# Changing a minibinder against the ribosomal silencing factor RsfS

The starting design is a 65-residue minibinder that rests its helix and the edge of its sheet against RsfS, a bacterial ribosomal silencing factor. All structures and binding effects here are computed, and none is measured.

Target sequence: MKDKSFKIIENSLEDIKALDTKVLNLQKLNTFTDTLLITSGSSSTHMSAISDRVIDDLKKNKIPIQSVQGKNSSDWILLDLGNIVINIMSVSARQYYDLESLWDDSLA

Starting design: MEIERKYRIDLEKDGDKYFAIVLMITIEDGKEPVEEVVGEVKNRATLAEVMPDGVKEVKEAKKNQ

Along the binder's helix, Leu47, Ala48, Met51, Pro52, Val55 and Val58 cover a largely nonpolar stretch of the target that includes Phe32, Trp76, Leu78, Val85 and Leu102. Further along, the binder's Lys59 hydrogen-bonds to the backbone of the target's Tyr96. From the sheet, Ile9 lies against the target's Leu102 and Trp103, while Leu11 and Tyr18 meet the target's Phe32.

Each step makes its changes in the binder and is compared with the running best, initially this design.

## Leu11 to Pro and Ala48 to Leu

Are Leu11 to Pro and Ala48 to Leu deleterious to binding? Yes, the pair is predicted to be deleterious. In the starting design, Leu11 leans on the target's Phe32 and Ala48 on the target's Gln69. The variant has no reliable pose, so its contacts are unknown. Proline removes a backbone NH and leucine adds nonpolar bulk beside a polar residue, but their effects cannot be separated here.

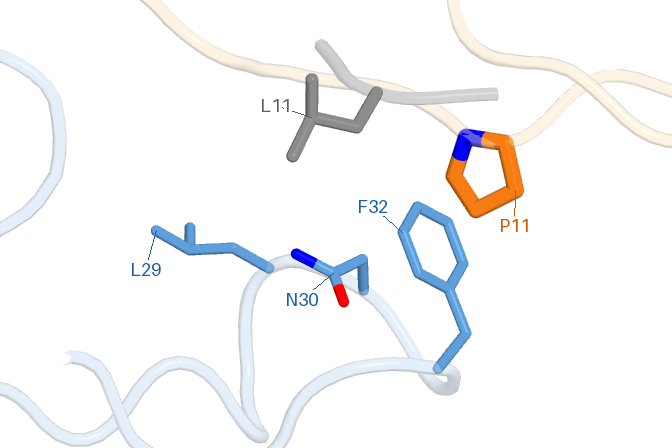
Leu11 to Pro, overlaid on the earlier pose near the target's Leu29, Asn30 and Phe32, with the old side chain gray, the new one orange and target residues blue. Dashes in these pictures mark polar contacts in a single prediction; some don't hold up in repeat predictions, and the text doesn't count them.

## Glu4 to Met and Tyr7 to Leu

With Glu4 to Met and Tyr7 to Leu, the binder falls behind the running best: true or false? False; it is predicted to bind about as well. Both positions lie in the first strand. Met4 grazes the target's Leu107, where glutamate made no lasting contact, and Leu7 brushes the target's Ser101 and Leu102 as tyrosine did. The binder's Lys6 gains a hydrogen bond to the backbone of the target's Asp104, without evident benefit. Neither change is kept.

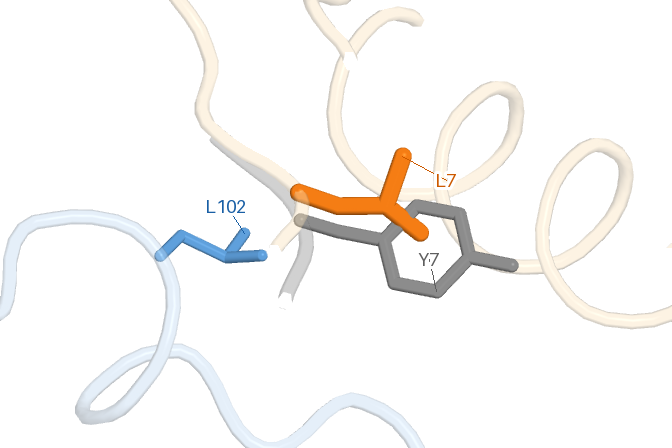
Tyr7 to Leu beside the target's Leu102.

## Leu47 to Phe and Lys56 to Val

Would I regret ordering Leu47 to Phe with Lys56 to Val? Probably; predicted binding gets worse, and no dependable pose emerges. Leu47 fits against the target's Phe32 and Val85, where a rigid ring may be too large. Lys56 only skims the target's Tyr97, but valine is a poorer helix former, so either change could be responsible.

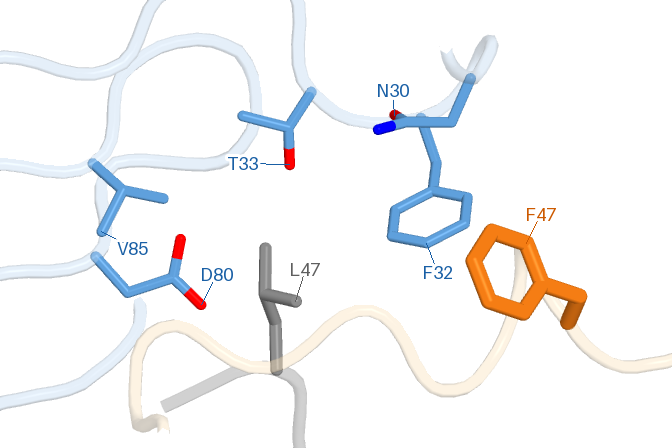
Leu47 to Phe, overlaid on the earlier pose near the target's Phe32, Asp80 and Val85.

## Ala48 to Gln and Glu49 to Leu

Good or bad for binding: Ala48 to Gln with Glu49 to Leu? Bad, by prediction. Ala48 touches the target's Gln69, while its helix neighbor Glu49 has no regular partner on the target. Losing a surface charge for a leucine could matter, but the variant cannot be placed with confidence, and the contacts single out neither change.

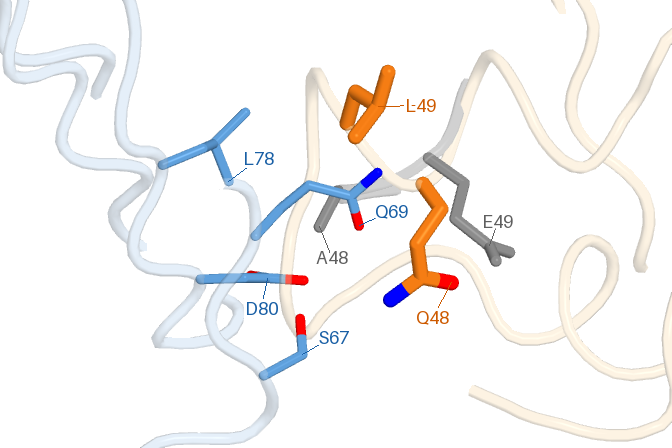
Ala48 to Gln and Glu49 to Leu, overlaid on the earlier pose near the target's Gln69, Leu78 and Asp80.

## Lys56 to Glu and Lys59 to His

Do Lys56 to Glu and Lys59 to His harm binding? No, they are computed to be about neutral. Glu56 skims the target's Tyr97 just as lysine did. His59 preserves the hydrogen bond to the backbone of the target's Tyr96 and the packing on both tyrosines. This end of the helix apparently manages without either positive charge. The running best stays as it is.

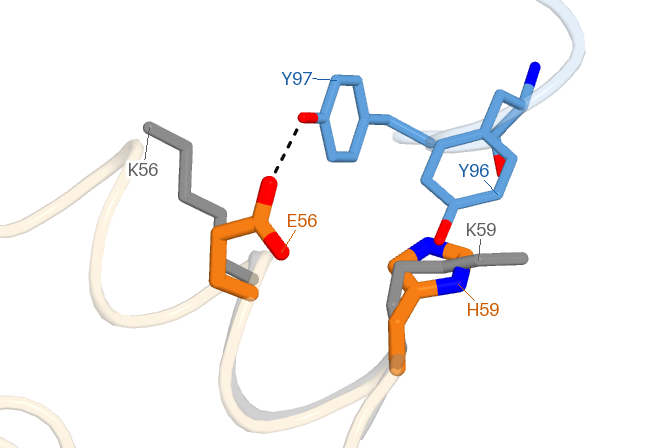
Lys59 to His and Lys56 to Glu beside the target's Tyr96 and Tyr97.

## Tyr18 to Phe and Lys56 to Thr

True or false: do Tyr18 to Phe and Lys56 to Thr leave the binder weaker than the running best? True, in the prediction, which yields no trustworthy pose. Tyr18, in the second strand, rests on the target's Phe32, and phenylalanine removes only its hydroxyl. Threonine, like valine, branches close to the backbone and may unsettle the helix at position 56, though that is only an inference.

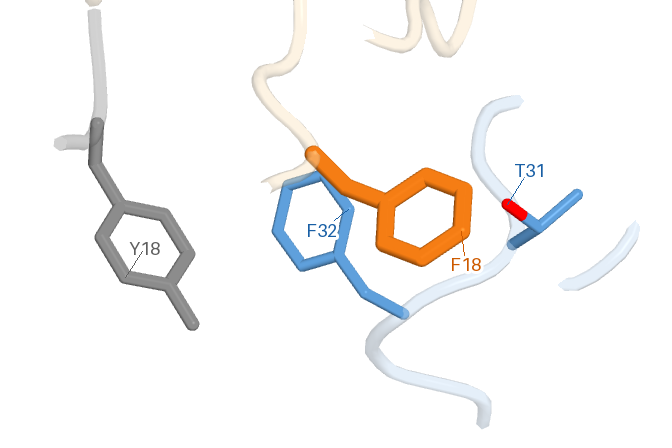
Tyr18 to Phe, overlaid on the earlier pose near the target's Thr31 and Phe32.

## Lys6 to His and Met51 to Gly

Are Lys6 to His and Met51 to Gly changes I'd regret ordering? Probably, since modelled binding declines and the pose becomes uncertain. Lys6, in the first strand, hardly reaches the target's Asp105, whereas Met51 packs against the target's Leu36 and Val85. Glycine removes that nonpolar side chain and tends to loosen a helix, making it the likelier culprit, though it is not tested alone.

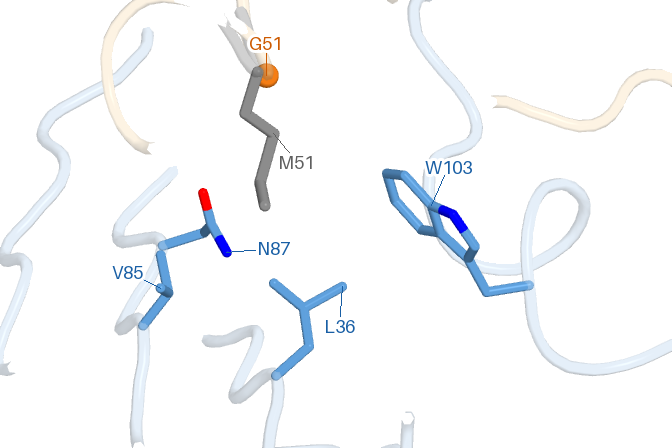
Met51 to Gly, overlaid on the earlier pose near the target's Leu36, Val85, Asn87 and Trp103.

## Tyr18 to His and Glu49 to Leu

Is Tyr18 to His with Glu49 to Leu good or bad for binding? The prediction says bad, with no convincing pose. Histidine offers the target's Phe32 a smaller, more polar ring than tyrosine does. Leu49 has now appeared in two weaker variants, which casts suspicion on it, although position 49 has no stable target contact to explain why.

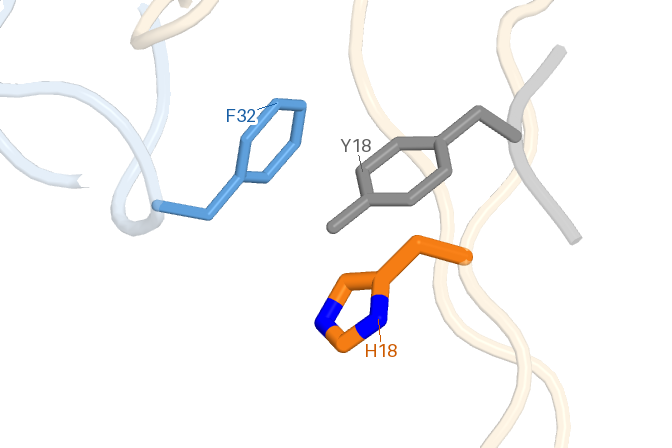
Tyr18 to His, overlaid on the earlier pose beside the target's Phe32.

## Tyr7 to Gly and Lys59 to Arg

Is Tyr7 to Gly with Lys59 to Arg deleterious? No, it is expected to be roughly neutral. Position 7 still only brushes the target's Ser101 and Leu102. Arg59 holds the hydrogen bond to the backbone of the target's Tyr96 but gives up packing on Tyr96 and Tyr97.

Elsewhere, the binder's Lys6 gains a salt bridge to the target's Asp104 and a hydrogen bond to its Ser106, and the binder's Leu11 pairs backbone to backbone with the target's Phe32. Gains and losses may cancel, and the changes are not carried forward.

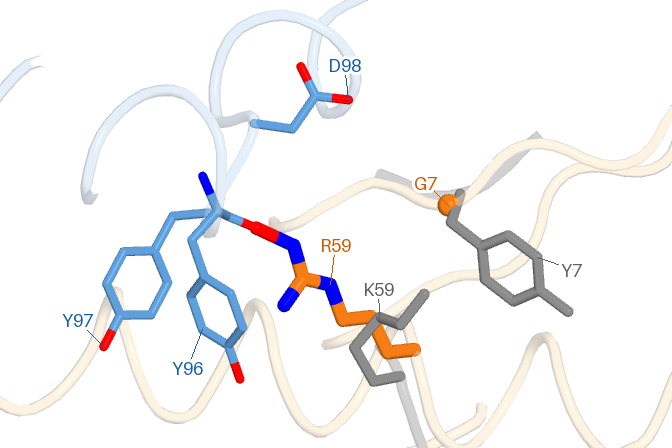
Lys59 to Arg and Tyr7 to Gly, with the old binder overlaid on the new pose and the target's Tyr96, Tyr97 and Asp98 drawn.

## Leu11 to Pro and Ile27 to Leu

With Leu11 to Pro and Ile27 to Leu, the binder no longer matches the running best: true or false? True; it is predicted to bind less well and has no settled pose. Proline shortens the side chain facing the target's Phe32, while Ile27, in the second strand, makes no consistent target contact. Two weaker variants now share Pro11, so it may sit poorly in the starting design, but each carries another change too.

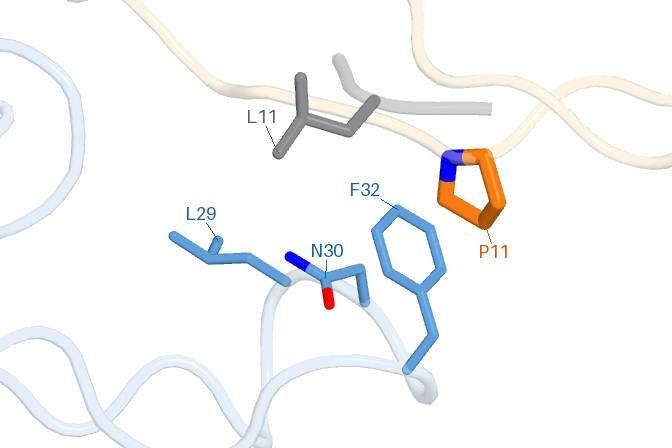
Leu11 to Pro, overlaid on the earlier pose near the target's Leu29, Asn30 and Phe32.

## Glu4 to Gln and Glu12 to Arg

Would ordering Glu4 to Gln with Glu12 to Arg be cause for regret? Not really; computed binding is about unchanged. Position 4 stays clear of the target, and Arg12 grazes the target's Phe32 as glutamate did. These first-strand positions seem too peripheral for their charges to matter much, and the running best stands.

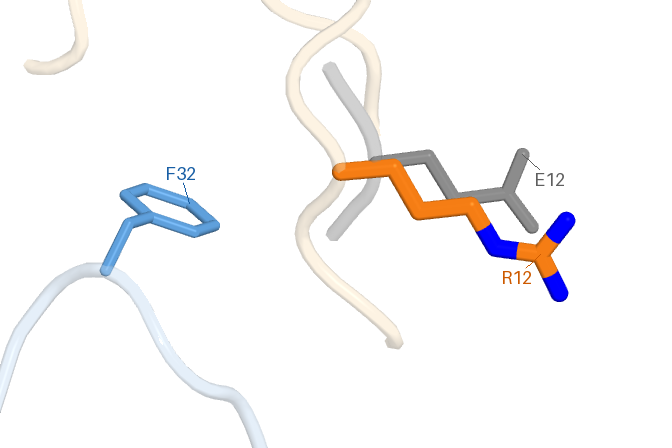
Glu12 to Arg beside the target's Phe32.

## Ile9 to Val and Lys56 to Tyr

Good or bad: Ile9 to Val with Lys56 to Tyr? Bad for predicted binding, and no reliable pose remains. Ile9 packs on the target's Leu102 and Trp103, and its backbone hydrogen-bonds to Trp103. Valine is one carbon shorter and may fill that spot less well. Tyr56 also puts a bulky ring near the target's Tyr97, so the cause stays open.

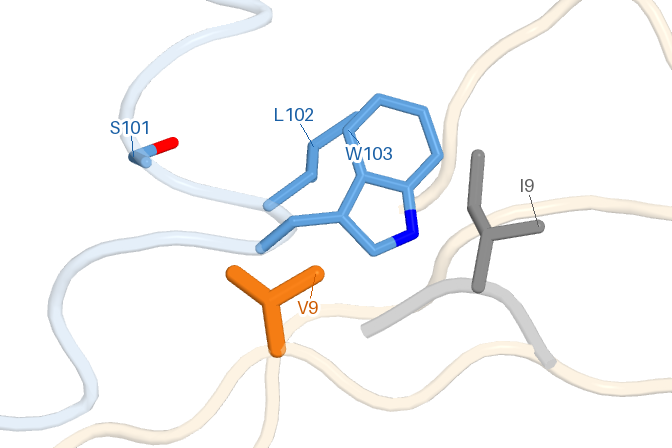
Ile9 to Val, overlaid on the earlier pose near the target's Ser101, Leu102 and Trp103.

## Glu4 to Val and Tyr7 to Arg

Are Glu4 to Val and Tyr7 to Arg detrimental to binding? Yes, according to the model, which cannot place this variant firmly. Glu4 has no lasting target contact and Tyr7 only a glancing one, with the target's Ser101 and Leu102. Both positions have tolerated other residues, and the contacts do not explain this loss.

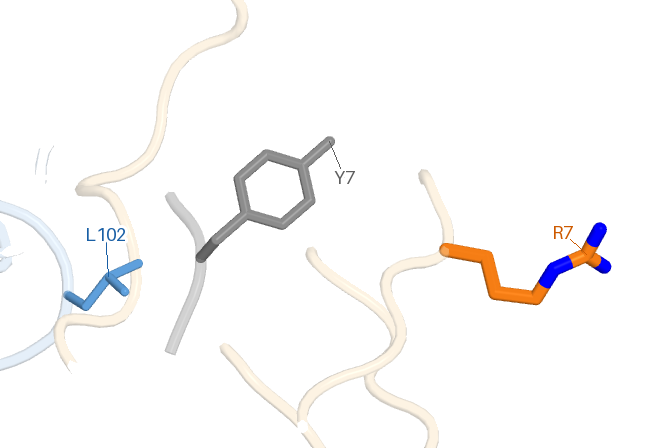
Tyr7 to Arg, overlaid on the earlier pose beside the target's Leu102.

## Ala48 to Gln and Pro52 to Met

With Ala48 to Gln and Pro52 to Met, the binder holds the target less well than the running best: true or false? False; it is predicted to bind far better, and it becomes the running best.

Ala48 simply touched the target's Gln69. Gln48 packs on the target's Gln69, Trp76 and Leu78, hydrogen-bonds through its own backbone to Gln69, and bonds to the backbone of Trp76. Glutamine suits such a site, with a nonpolar stem for packing and an amide tip for exposed backbone. Pro52 lay on the target's Trp76 and Leu78, whereas Met52 spans Trp76 and Tyr97 and restores a backbone NH to the helix. The binder's Met51 also reaches the target's Leu99, while the binder's Ile9 and Tyr18 lose their packing on the target's Trp103 and Phe32, respectively.

Gln48 fared worse alongside Leu49 and Pro52, so its value may depend on its neighbors. The credit here belongs to the pair.

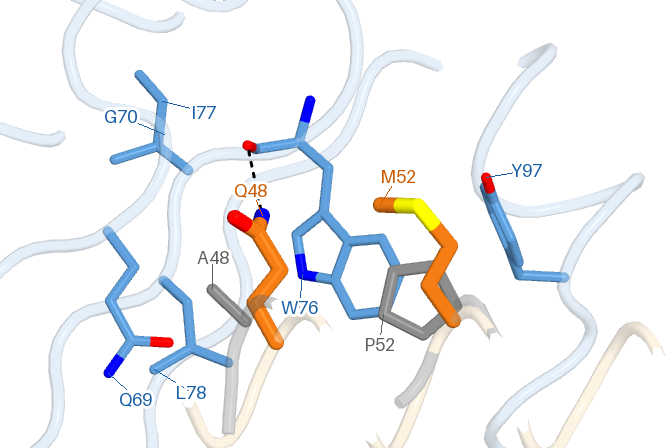
Ala48 to Gln and Pro52 to Met, with the old binder overlaid on the new pose near the target's Gln69, Trp76, Leu78 and Tyr97.

## Tyr18 to Trp and Asn64 to Gln

Would I regret ordering Tyr18 to Trp with Asn64 to Gln? No, predicted binding improves, and both changes join the running best. By now Tyr18 only grazes the target's Asp80, and the larger Trp18 regains packing on the target's Phe32. Position 64, at the helix's end, stays off the target, so the tryptophan is the more plausible contributor. The gain comes despite the binder's Leu11 losing a backbone hydrogen bond to the target's Thr31.

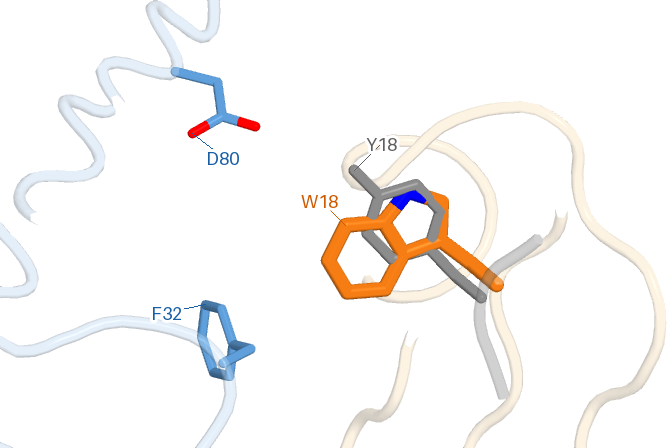
Tyr18 to Trp near the target's Phe32 and Asp80.

## Leu11 to Arg and Leu47 to Lys

Are Leu11 to Arg and Leu47 to Lys good or bad for binding? Very bad, as modelled, with no credible pose. In the running best, Leu11 packs on the target's Phe32 and Trp103. Leu47 packs on the target's Phe32, Leu78 and Val85, and its backbone hydrogen-bonds to the target's Gln69. Both changes put a charge against nonpolar surface, where shedding its water would probably be costly.

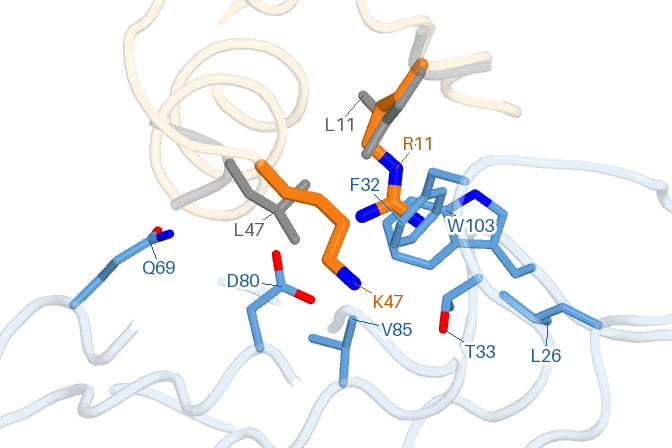
Leu47 to Lys and Leu11 to Arg, overlaid on the earlier pose near the target's Phe32, Val85 and Trp103.

## Met1 to Ser and Leu11 to Pro

Are Met1 to Ser and Leu11 to Pro deleterious to binding? No, they are predicted to be advantageous, and this variant becomes the running best. Position 1, at the chain's tip, has no regular target contact before or after. Pro11 stays on the target's Phe32 but leaves Trp103, and the binder's Lys6 stops packing on the target's Leu107.

Lost contacts do not explain a gain. Proline may stiffen the strand in a shape that suits the revised binder, but its earlier appearances had different companion changes, so its own contribution remains uncertain.

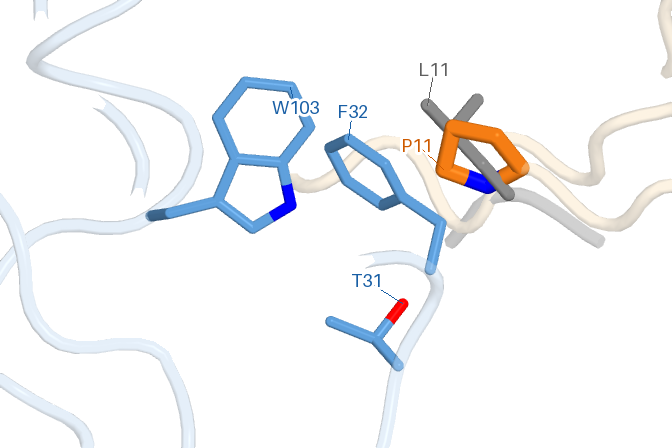
Leu11 to Pro near the target's Thr31, Phe32 and Trp103.

## Lys6 to Leu and Arg8 to Ala

With Lys6 to Leu and Arg8 to Ala, the binder slips below the running best: true or false? True; it is predicted to bind far less well, and the changes are dropped. Lys6 forms a salt bridge with the target's Asp104, which Leu6 trades for packing on the target's Leu107. Arg8 lies against the target's Trp103, while Ala8 hardly reaches its Leu102. The first strand thus loses both a charge pair and a long side chain on an aromatic ring, and either or both could account for the drop.

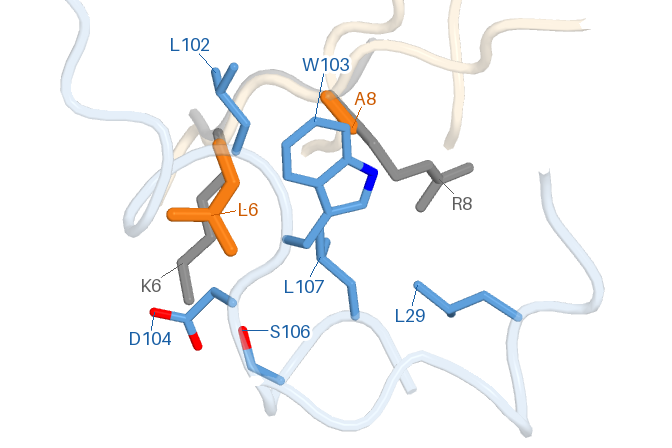
Lys6 to Leu and Arg8 to Ala near the target's Leu102, Trp103, Asp104 and Leu107.

## The overall best design and what RsfS wants

The best design carries Met1 to Ser, Leu11 to Pro, Tyr18 to Trp, Ala48 to Gln, Pro52 to Met and Asn64 to Gln. It is predicted to bind far better than the start, with a confidently modelled interface.

Final design: SEIERKYRIDPEKDGDKWFAIVLMITIEDGKEPVEEVVGEVKNRATLQEVMMDGVKEVKEAKKQQ

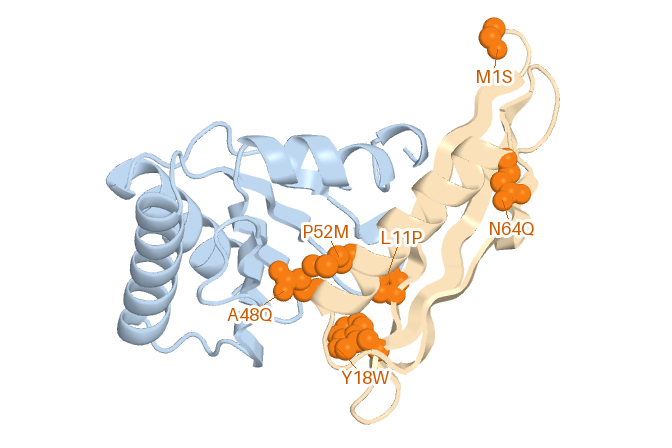
The whole final complex, with the target pale blue, the binder pale orange and side chains that differ from the start as orange spheres.

Along the binder's helix, the predictions favor leucine at 47 against the target's Phe32, Leu78 and Val85, and glutamine at 48 to pack on Gln69, Trp76 and Leu78 while bonding to the backbone of Gly70 and Trp76. They favor flexible nonpolar methionines at binder positions 51 and 52, which together cover the target's Trp76, Tyr97, Leu99 and Trp103, with Val55 adding contact to Tyr97. Binder position 59 supplies a hydrogen bond to the backbone of the target's Tyr96, and lysine, histidine and arginine all serve.

In the binder's sheet, the predictions favor lysine at 6 for the target's Asp104, arginine at 8 for Trp103, isoleucine at 9 for Leu102 and the backbone bond to Trp103, and a nonpolar residue at 11 for Phe32. Tryptophan at 18 accompanies a gain, although it is not among the final design's main contacts.

Since every step pairs two changes, the cautions are inferences. The predictions argue against charges at binder positions 11 and 47, a ring at 47, shrinking 9 or 51, leucine at 49, valine, threonine or tyrosine at 56, and above all against those paired changes that bury charge near the target's Phe32 or strip the binder of both Lys6 and Arg8.